# Designing a minibinder for ThiS

The target was the bacterial thiamine biosynthesis protein ThiS.

Target sequence: MAQVNGVQRQDVDGMSLTDVLLLDGFDARRVACELNEVIVSPDAYATAILKPDDALEVVRFVGGG

Starting minibinder: DPMELSSSDIIILMKLILLVRKLARKRKSGDKDDEEEEELKEEIEELKSAVKQRGFEKLKAFFESAKNQLSADEREVHDDLIAELQ

Structure prediction before any mutation:
Amino acid sequence: MAQVNGVQRQDVDGMSLTDVLLLDGFDARRVACELNEVIVSPDAYATAILKPDDALEVVRFVGGG
Amino acid sequence: DPMELSSSDIIILMKLILLVRKLARKRKSGDKDDEEEEELKEEIEELKSAVKQRGFEKLKAFFESAKNQLSADEREVHDDLIAELQ
């Protein structure tokens, strides 16, 4: 099972980061993602696919004014 | 506008939040690997210095907002860090 923010998730294996962000209610324009200790560019969210044993960290940030 | 965050500000804040999560998870697991914890603390100190150079008040609102996405254990580490920055 892949992990998202330290939680084992059965529902995200085989999903793109775009799909995971949508599933969990994140706005992809307002987050930063780290996959397996490597920061992922937003350009890669649609093509980066979660595999079993992957670790995804998502941090939501508040945009400036 | 001094309260506006740049892209580099956001990157620094993101890295700091990720380190807070890592440290909190390590402490919760009971892992006694002192070398790993010391490496995390060194990274945290570097990021704290970068935050101070950019202006803590500018970044403070982001830290308070980030708290809402943290677990109780993560919030404890986060709150200790914020106290050290003030």
């Amino acid at each position: 099972m892949a992990q998202v923010n330290g939680v084992q998730r059965q529902d995200v294996d085989g999903m793109s980061l775009t799909d995971v962000l949508l599933l969990d209610g994140f706005d992809a324009r307002r987050v930063a993602c780290e996959l397996n200790e490597v920061i992922v560019s937003p350009d890669a969210y649609a093509t980066a696919i979660l595999k079993p044993d992957d670790a995804l960290e998502v941090v939501r940030f508040v945009g400036g004014g | 506008d001094p309260m506006e965050l740049s892209s580099s500000d956001i990157i620094i804040l993101m890295k700091l939040i990720l380190l807070v999560r890592k440290l909190a998870r390590k402490r919760k697991s009971g892992d006694k690997d002192d070398e790993e914890e010391e490496e995390l603390k060194e990274e945290i100190e570097e990021l704290k210095s970068a935050v101070k150079q950019r202006g803590f008040e500018k970044l403070k609102a982001f830290f308070e907002s980030a708290k809402n996405q943290l677990s109780a254990d993560e919030r404890e580490v986060h709150d200790d860090l914020i106290a050290e920055l003030q």

Every structure and change in binding described here was predicted by computer, with nothing measured at the bench.

## The binder's first helix

We began with L18Y and R21N in helix 1 and F62R in helix 3. The starting design had no reliable placement on ThiS, so the old residues had no known partners. This variant was a poorer predicted binder, and it too went unplaced, leaving no contacts to explain why.

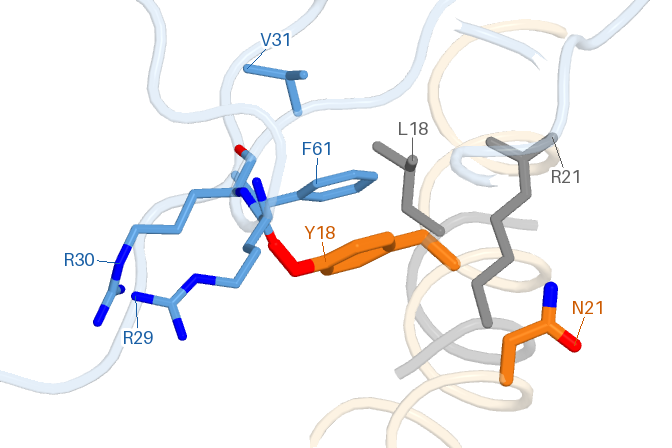
L18Y and R21N near target Arg29, Arg30, Val31 and Phe61, with the old binder laid onto the new pose (old side chains gray, new ones orange, target residues blue). Each close-up shows one of several predicted models, with close polar atoms joined by dashes; the text counts only contacts that most of the models share.

From the same start came L18V in helix 1, E39R in helix 2 and D80K in helix 4. Predicted affinity was higher, and this became the baseline. Binder Val18 rested against target Glu57, while the other two new residues found no steady partner. A smaller side chain may have let helix 1 settle, and the added positive charge may have suited the target's glutamates.

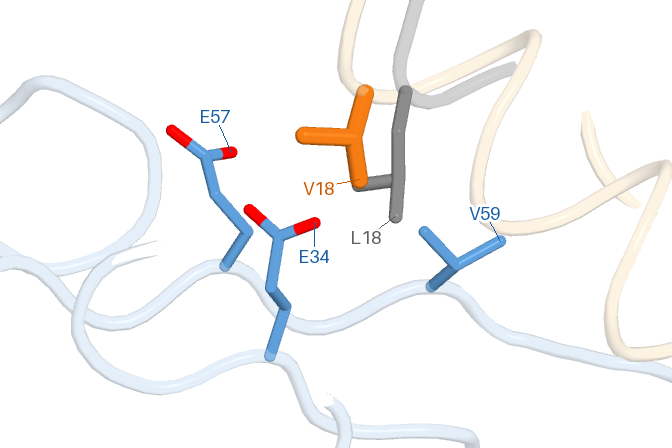
L18V with target Glu34, Glu57 and Val59.

Next came K15E, V18I and K22S. Binder Lys15 had paired with target Glu34 and touched Ile39 and the Glu37 backbone, Val18 had met Glu57, and Lys22 had paired with Glu34 and Glu37. The replacements were predicted to impair binding, and the placement became uncertain. Removing both lysines and bringing an acid to an acidic patch was the likely cause.

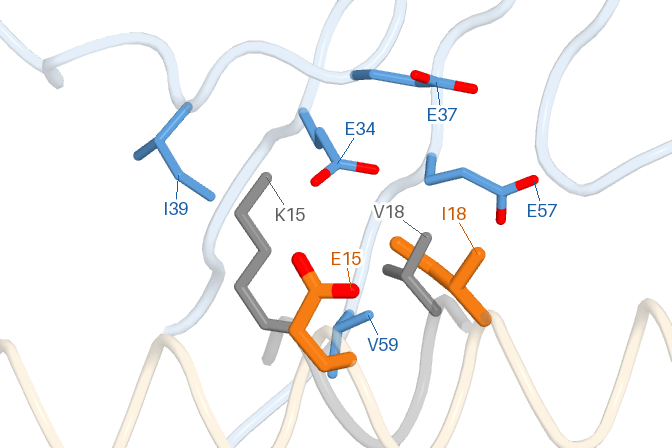
V18I and K15E with target Glu34, Glu37, Ile39 and Glu57.

K15Y and V18H put rings in place of the binder's lysine at target Glu34 and its valine at Glu57. Predicted affinity was far lower, with no dependable docking. Tyrosine cannot form a salt bridge, and histidine may have crowded the valine's space.

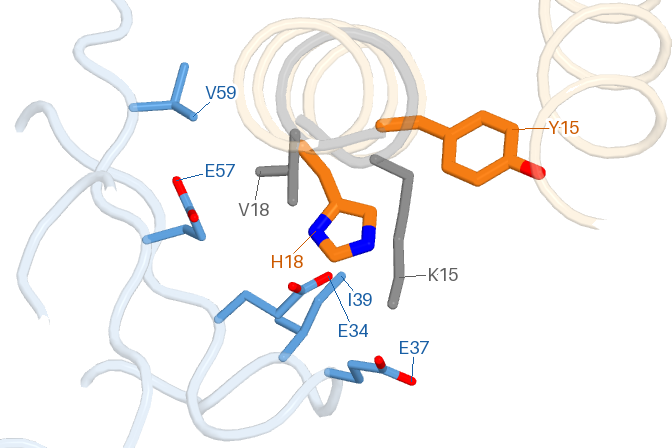
V18H and K15Y laid onto the baseline pose, near target Glu34, Glu37 and Glu57.

## Helix 3 and target Arg60

A66Q and Q69E lay in helix 3, where Ala66 had grazed target Arg60 and Gln69 had leaned on it and hydrogen-bonded through the backbone. This was a better predicted binder, and both replacements were kept. Binder Gln66 hydrogen-bonded to the Arg60 backbone, and Glu69 formed a salt bridge with its side chain, plausibly anchoring the helix. Binder Phe62 also gained target Val59, while Lys15 left Ile39.

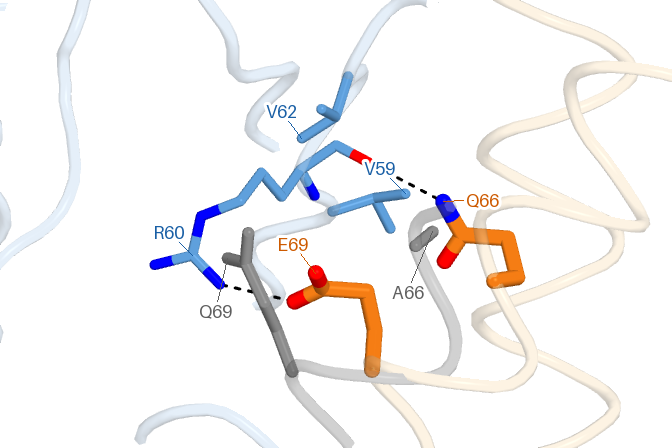
Q69E and A66Q with target Val59, Arg60 and Val62.

## The acidic patch and the nonpolar surface

K15R and V18K again altered the binder's contacts with target Glu34 and Glu57. The pair was predicted to impair binding greatly. Binder Lys18 bridged to target Glu34 and Glu37, but Arg15 held nothing steadily, Lys22 lost Glu37, and Ile11 and Met14 gave up some packing. The new lysine seemed to displace its neighbours, so extra positive charge was not enough.

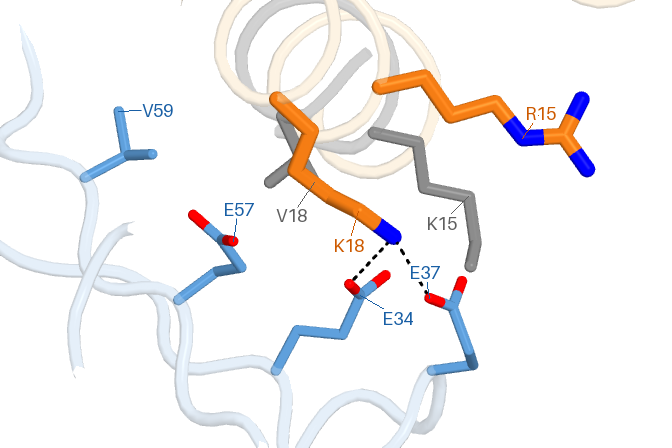
V18K and K15R with target Glu34, Glu37 and Glu57.

Then we had L5M, I10V, K22M and N68Q. Binder Leu5 and Ile10 had rested on target Phe61, Lys22 had paired with Glu37, and Asn68 had no steady partner. Predicted affinity was lower. Both new residues at target Phe61 kept that contact, and binder Ser65 gained Val62, but Met22 only brushed Glu37. The missing salt bridge was the likeliest cost.

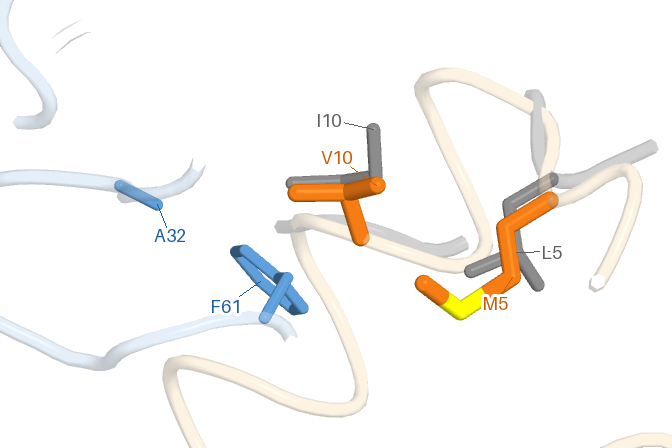
I10V and L5M with target Ala32 and Phe61.

M14R, K22P, R25K and E69M came together. Binder Met14 had spanned target Ala32, Cys33, Glu34, Glu57, Val59 and Phe61, and Arg25 had engaged Asn5, Gly6 and Glu57. Binder Lys22 and Glu69 had held their salt bridges. The variant was a much poorer predicted binder, without a trustworthy placement. A charge in the packed centre and a proline within the helix were both plausible culprits.

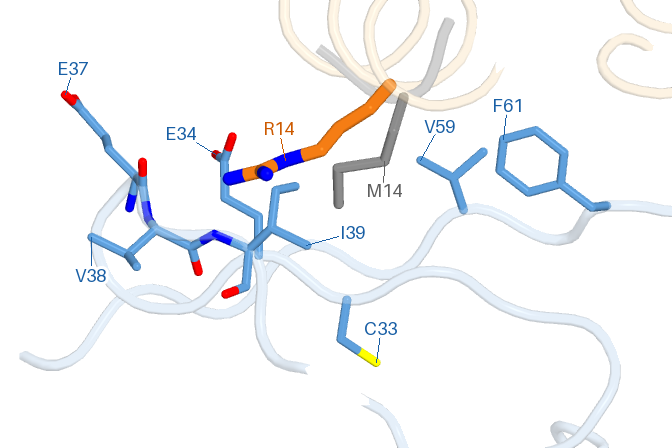
M14R laid onto the baseline pose, near target Cys33, Glu34, Val59 and Phe61.

R25E and F62Y changed the binder's arginine at target Asn5, Gly6 and Glu57, and its ring on Val59 and Phe61. They were predicted to impair binding. The binder shifted: Glu25 had no steady partner, Tyr62 hydrogen-bonded to the backbone of target Val62, Gly63 and Gly64, and Met14 lost part of its packing. Repulsion from target Glu57 may have driven the move.

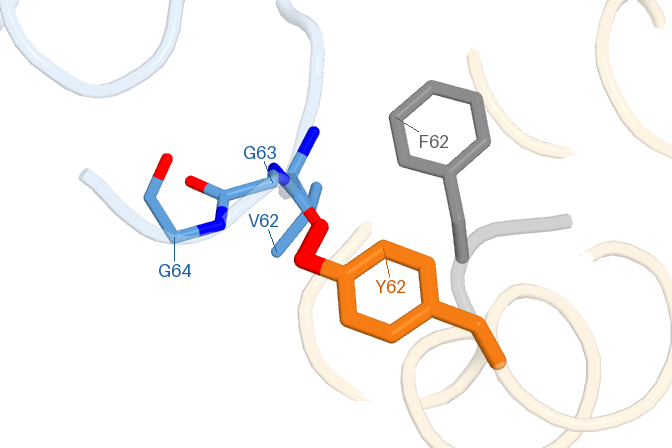
F62Y with target Val62, Gly63 and Gly64, the old binder laid onto the new pose.

## Around target Asn5 and Glu57

Consider D1H, K15Y and R21I. Binder Asp1 had no steady contact, and Lys15 had paired with target Glu34. Binder Arg21 had paired with Glu57 and hydrogen-bonded to Asn5 and the Val58 backbone. Predicted affinity fell sharply, and no clear pose remained. Isoleucine could make none of the arginine's polar bonds, which probably compounded the loss of the lysine.

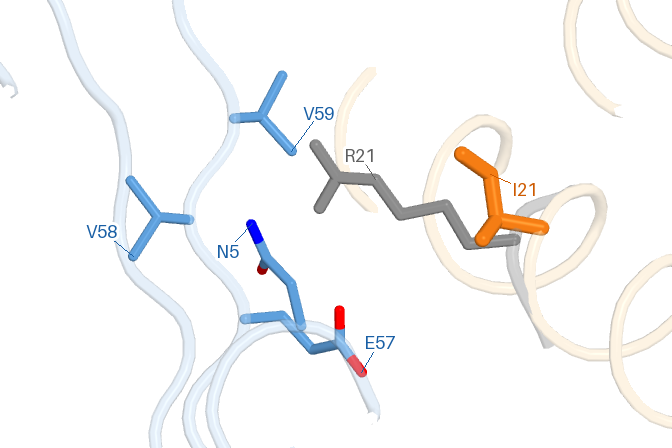
R21I laid onto the baseline pose, near target Asn5, Glu57 and Val58.

With L13K, K15I, R25Y and F62L, the old binder residues were Leu13 and Phe62, both on target Phe61, and Lys15 and Arg25, paired with Glu34 and Glu57. This was a far poorer predicted binder that could not be placed reliably. Charge had been removed beside acids and added beside an aromatic ring, probably a mismatch in both places.

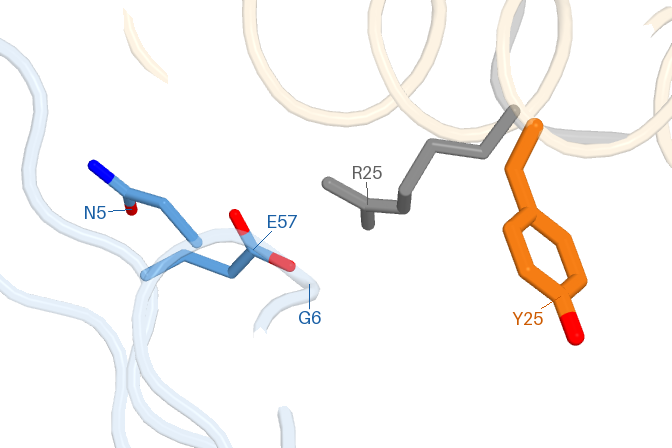
R25Y laid onto the baseline pose, near target Asn5, Gly6 and Glu57.

## Across both contacting helices

L13V and E69K replaced the binder's leucine on target Phe61 and its glutamate on Arg60. Predicted affinity was lower. Binder Val13 still reached target Phe61, but Lys69 turned to Val62, Gln66 lost its backbone bond, and Phe62 left Val59. Like charges had probably pushed helix 3 away from target Arg60.

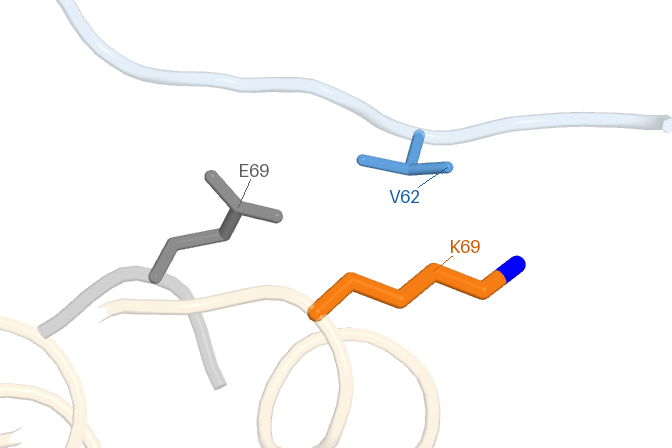
E69K with target Val62, the old binder laid onto the new pose.

M14L, V18Y and Q66V altered the binder's central methionine, its valine on target Glu57 and its hydrogen bond to the Arg60 backbone. They were predicted to impair binding severely, and the docking became uncertain. Tyrosine was perhaps too large for position 18, and valine could not supply the glutamine's bond.

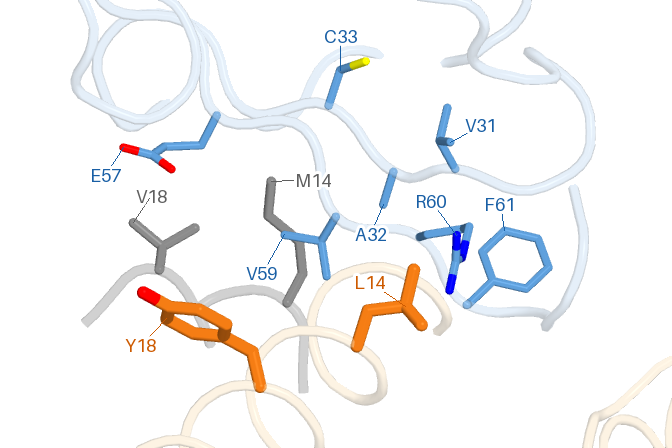
M14L and V18Y with target Ala32, Glu57, Val59 and Phe61.

Next were I10W, R21M, S65I and E69W. Binder Ile10 had touched target Phe61, Arg21 had bonded to Asn5, Glu57 and Val58, Ser65 had skimmed Val62, and Glu69 had paired with Arg60. The result was a poorer predicted binder, in a shifted position. Binder Trp10 met target Ile39 and Pro42, Met21 met Val59, and Ile65 and Trp69 met Val62. That packing apparently did not repay the lost salt bridges and loosened Met14.

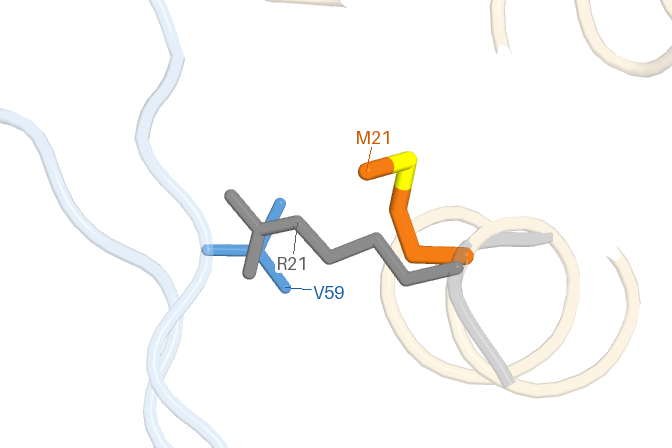
R21M with target Val59, the old binder laid onto the new pose.

K22R and F62P changed the binder's lysine at target Glu37 and its ring on Val59 and Phe61. Predicted affinity dropped. Binder Arg22 paired with both target Glu34 and Glu37, but Pro62 made no lasting contact. Losing the ring, and perhaps distorting helix 3, likely outweighed the added salt bridge.

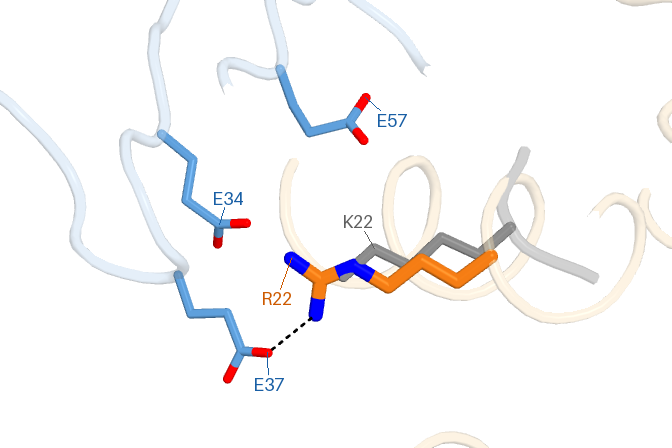
K22R with target Glu34, Glu37 and Glu57.

V18H and Q66Y put rings at the binder's contacts with target Glu57 and the Arg60 backbone. Predicted affinity was much lower, and no placement was convincing. Every variant with a residue larger than valine at position 18 had lost ground, suggesting limited room, though always alongside other replacements.

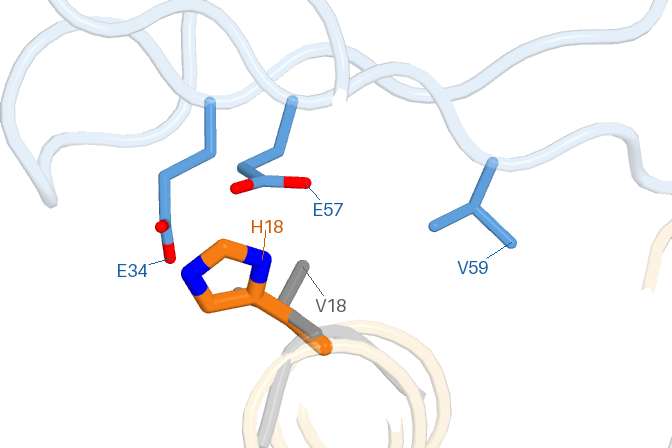
V18H laid onto the baseline pose, near target Glu34, Glu57 and Val59.

## The centre of the interface and its polar rim

M14T came with L59F, K60R and N68S. Binder Met14 had stretched across the target from Ala32 to Phe61, while the other three, in helix 3, had no steady partners. The set was predicted to improve binding greatly and became the baseline. Binder Thr14 sat on target Ala32, Ile39 and Val59, Val18 gained Glu34, and Ser65 gained Val62. The compact threonine may have let the helices seat more closely. The helix 3 replacements stayed off the target, but could have contributed indirectly.

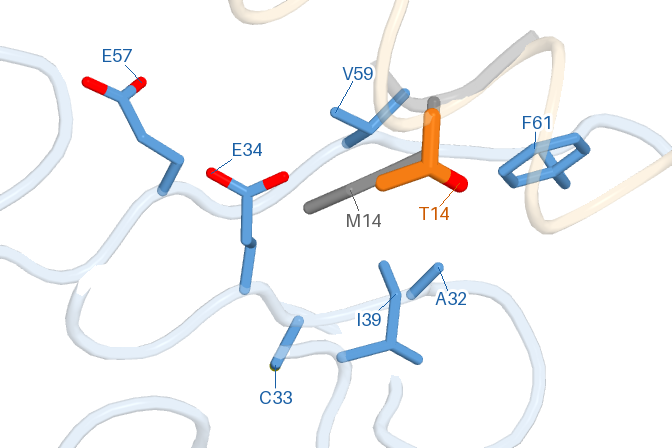
M14T with target Ala32, Ile39, Val59 and Phe61.

R21L, K22A, R25Y and Q66L replaced the binder's arginines at target Asn5 and Glu57, its lysine at Glu37 and its glutamine at Arg60. This was a far poorer predicted binder, lacking a credible pose. Stripping away so much of the polar network probably left little to orient the helices.

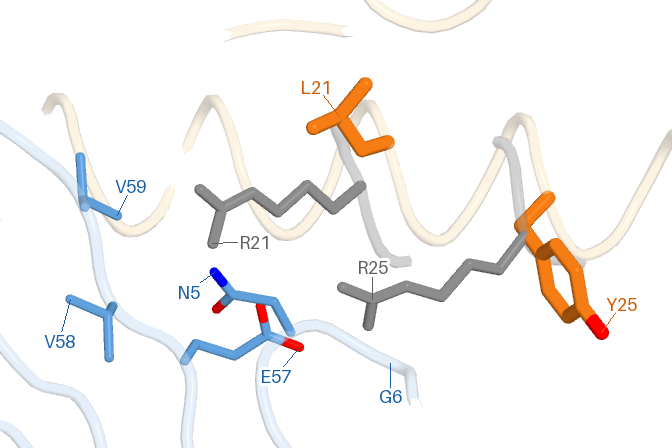
R25Y and R21L laid onto the baseline pose, near target Asn5, Gly6, Glu57 and Val58.

## What ThiS asks of a binder

The best design carried M14T, L18V, E39R, L59F, K60R, A66Q, N68S, Q69E and D80K. It had a confidently modelled interface and was a far better predicted binder than the start.

Final sequence: DPMELSSSDIIILTKLIVLVRKLARKRKSGDKDDEEEERLKEEIEELKSAVKQRGFEKFRAFFESQKSELSADEREVHDKLIAELQ

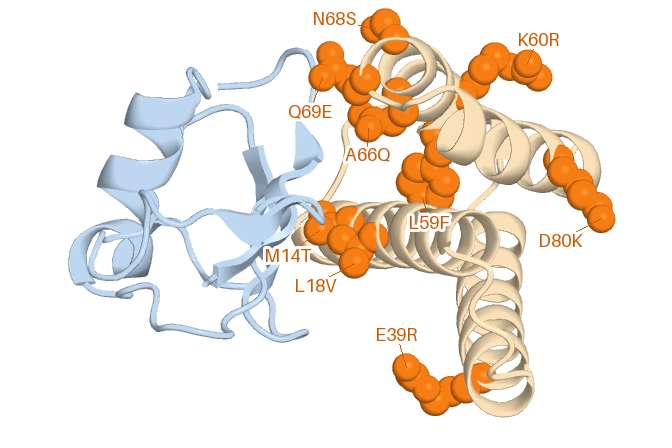
The final complex, with the target pale blue, the binder pale orange and side chains differing from the start as orange spheres.

The predictions favored a nonpolar core, with binder Leu5, Ile10, Leu13, Ile17 and Phe62 covering target Val59 and Phe61, and compact side chains at binder positions 14 and 18. Beside it they favored positive charges: binder Lys15 for target Glu34, Lys22 for Glu37, and Arg21 and Arg25 for Glu57 and Asn5. Target Arg60 was best met by a hydrogen-bonding glutamine at binder position 66 and an acid at 69.

They disfavored bulk at binder position 18, prolines in the contacting helices, like charges facing each other, and trading salt bridges for nonpolar packing. Because every variant combined replacements, each preference remained an inference from the overall pattern.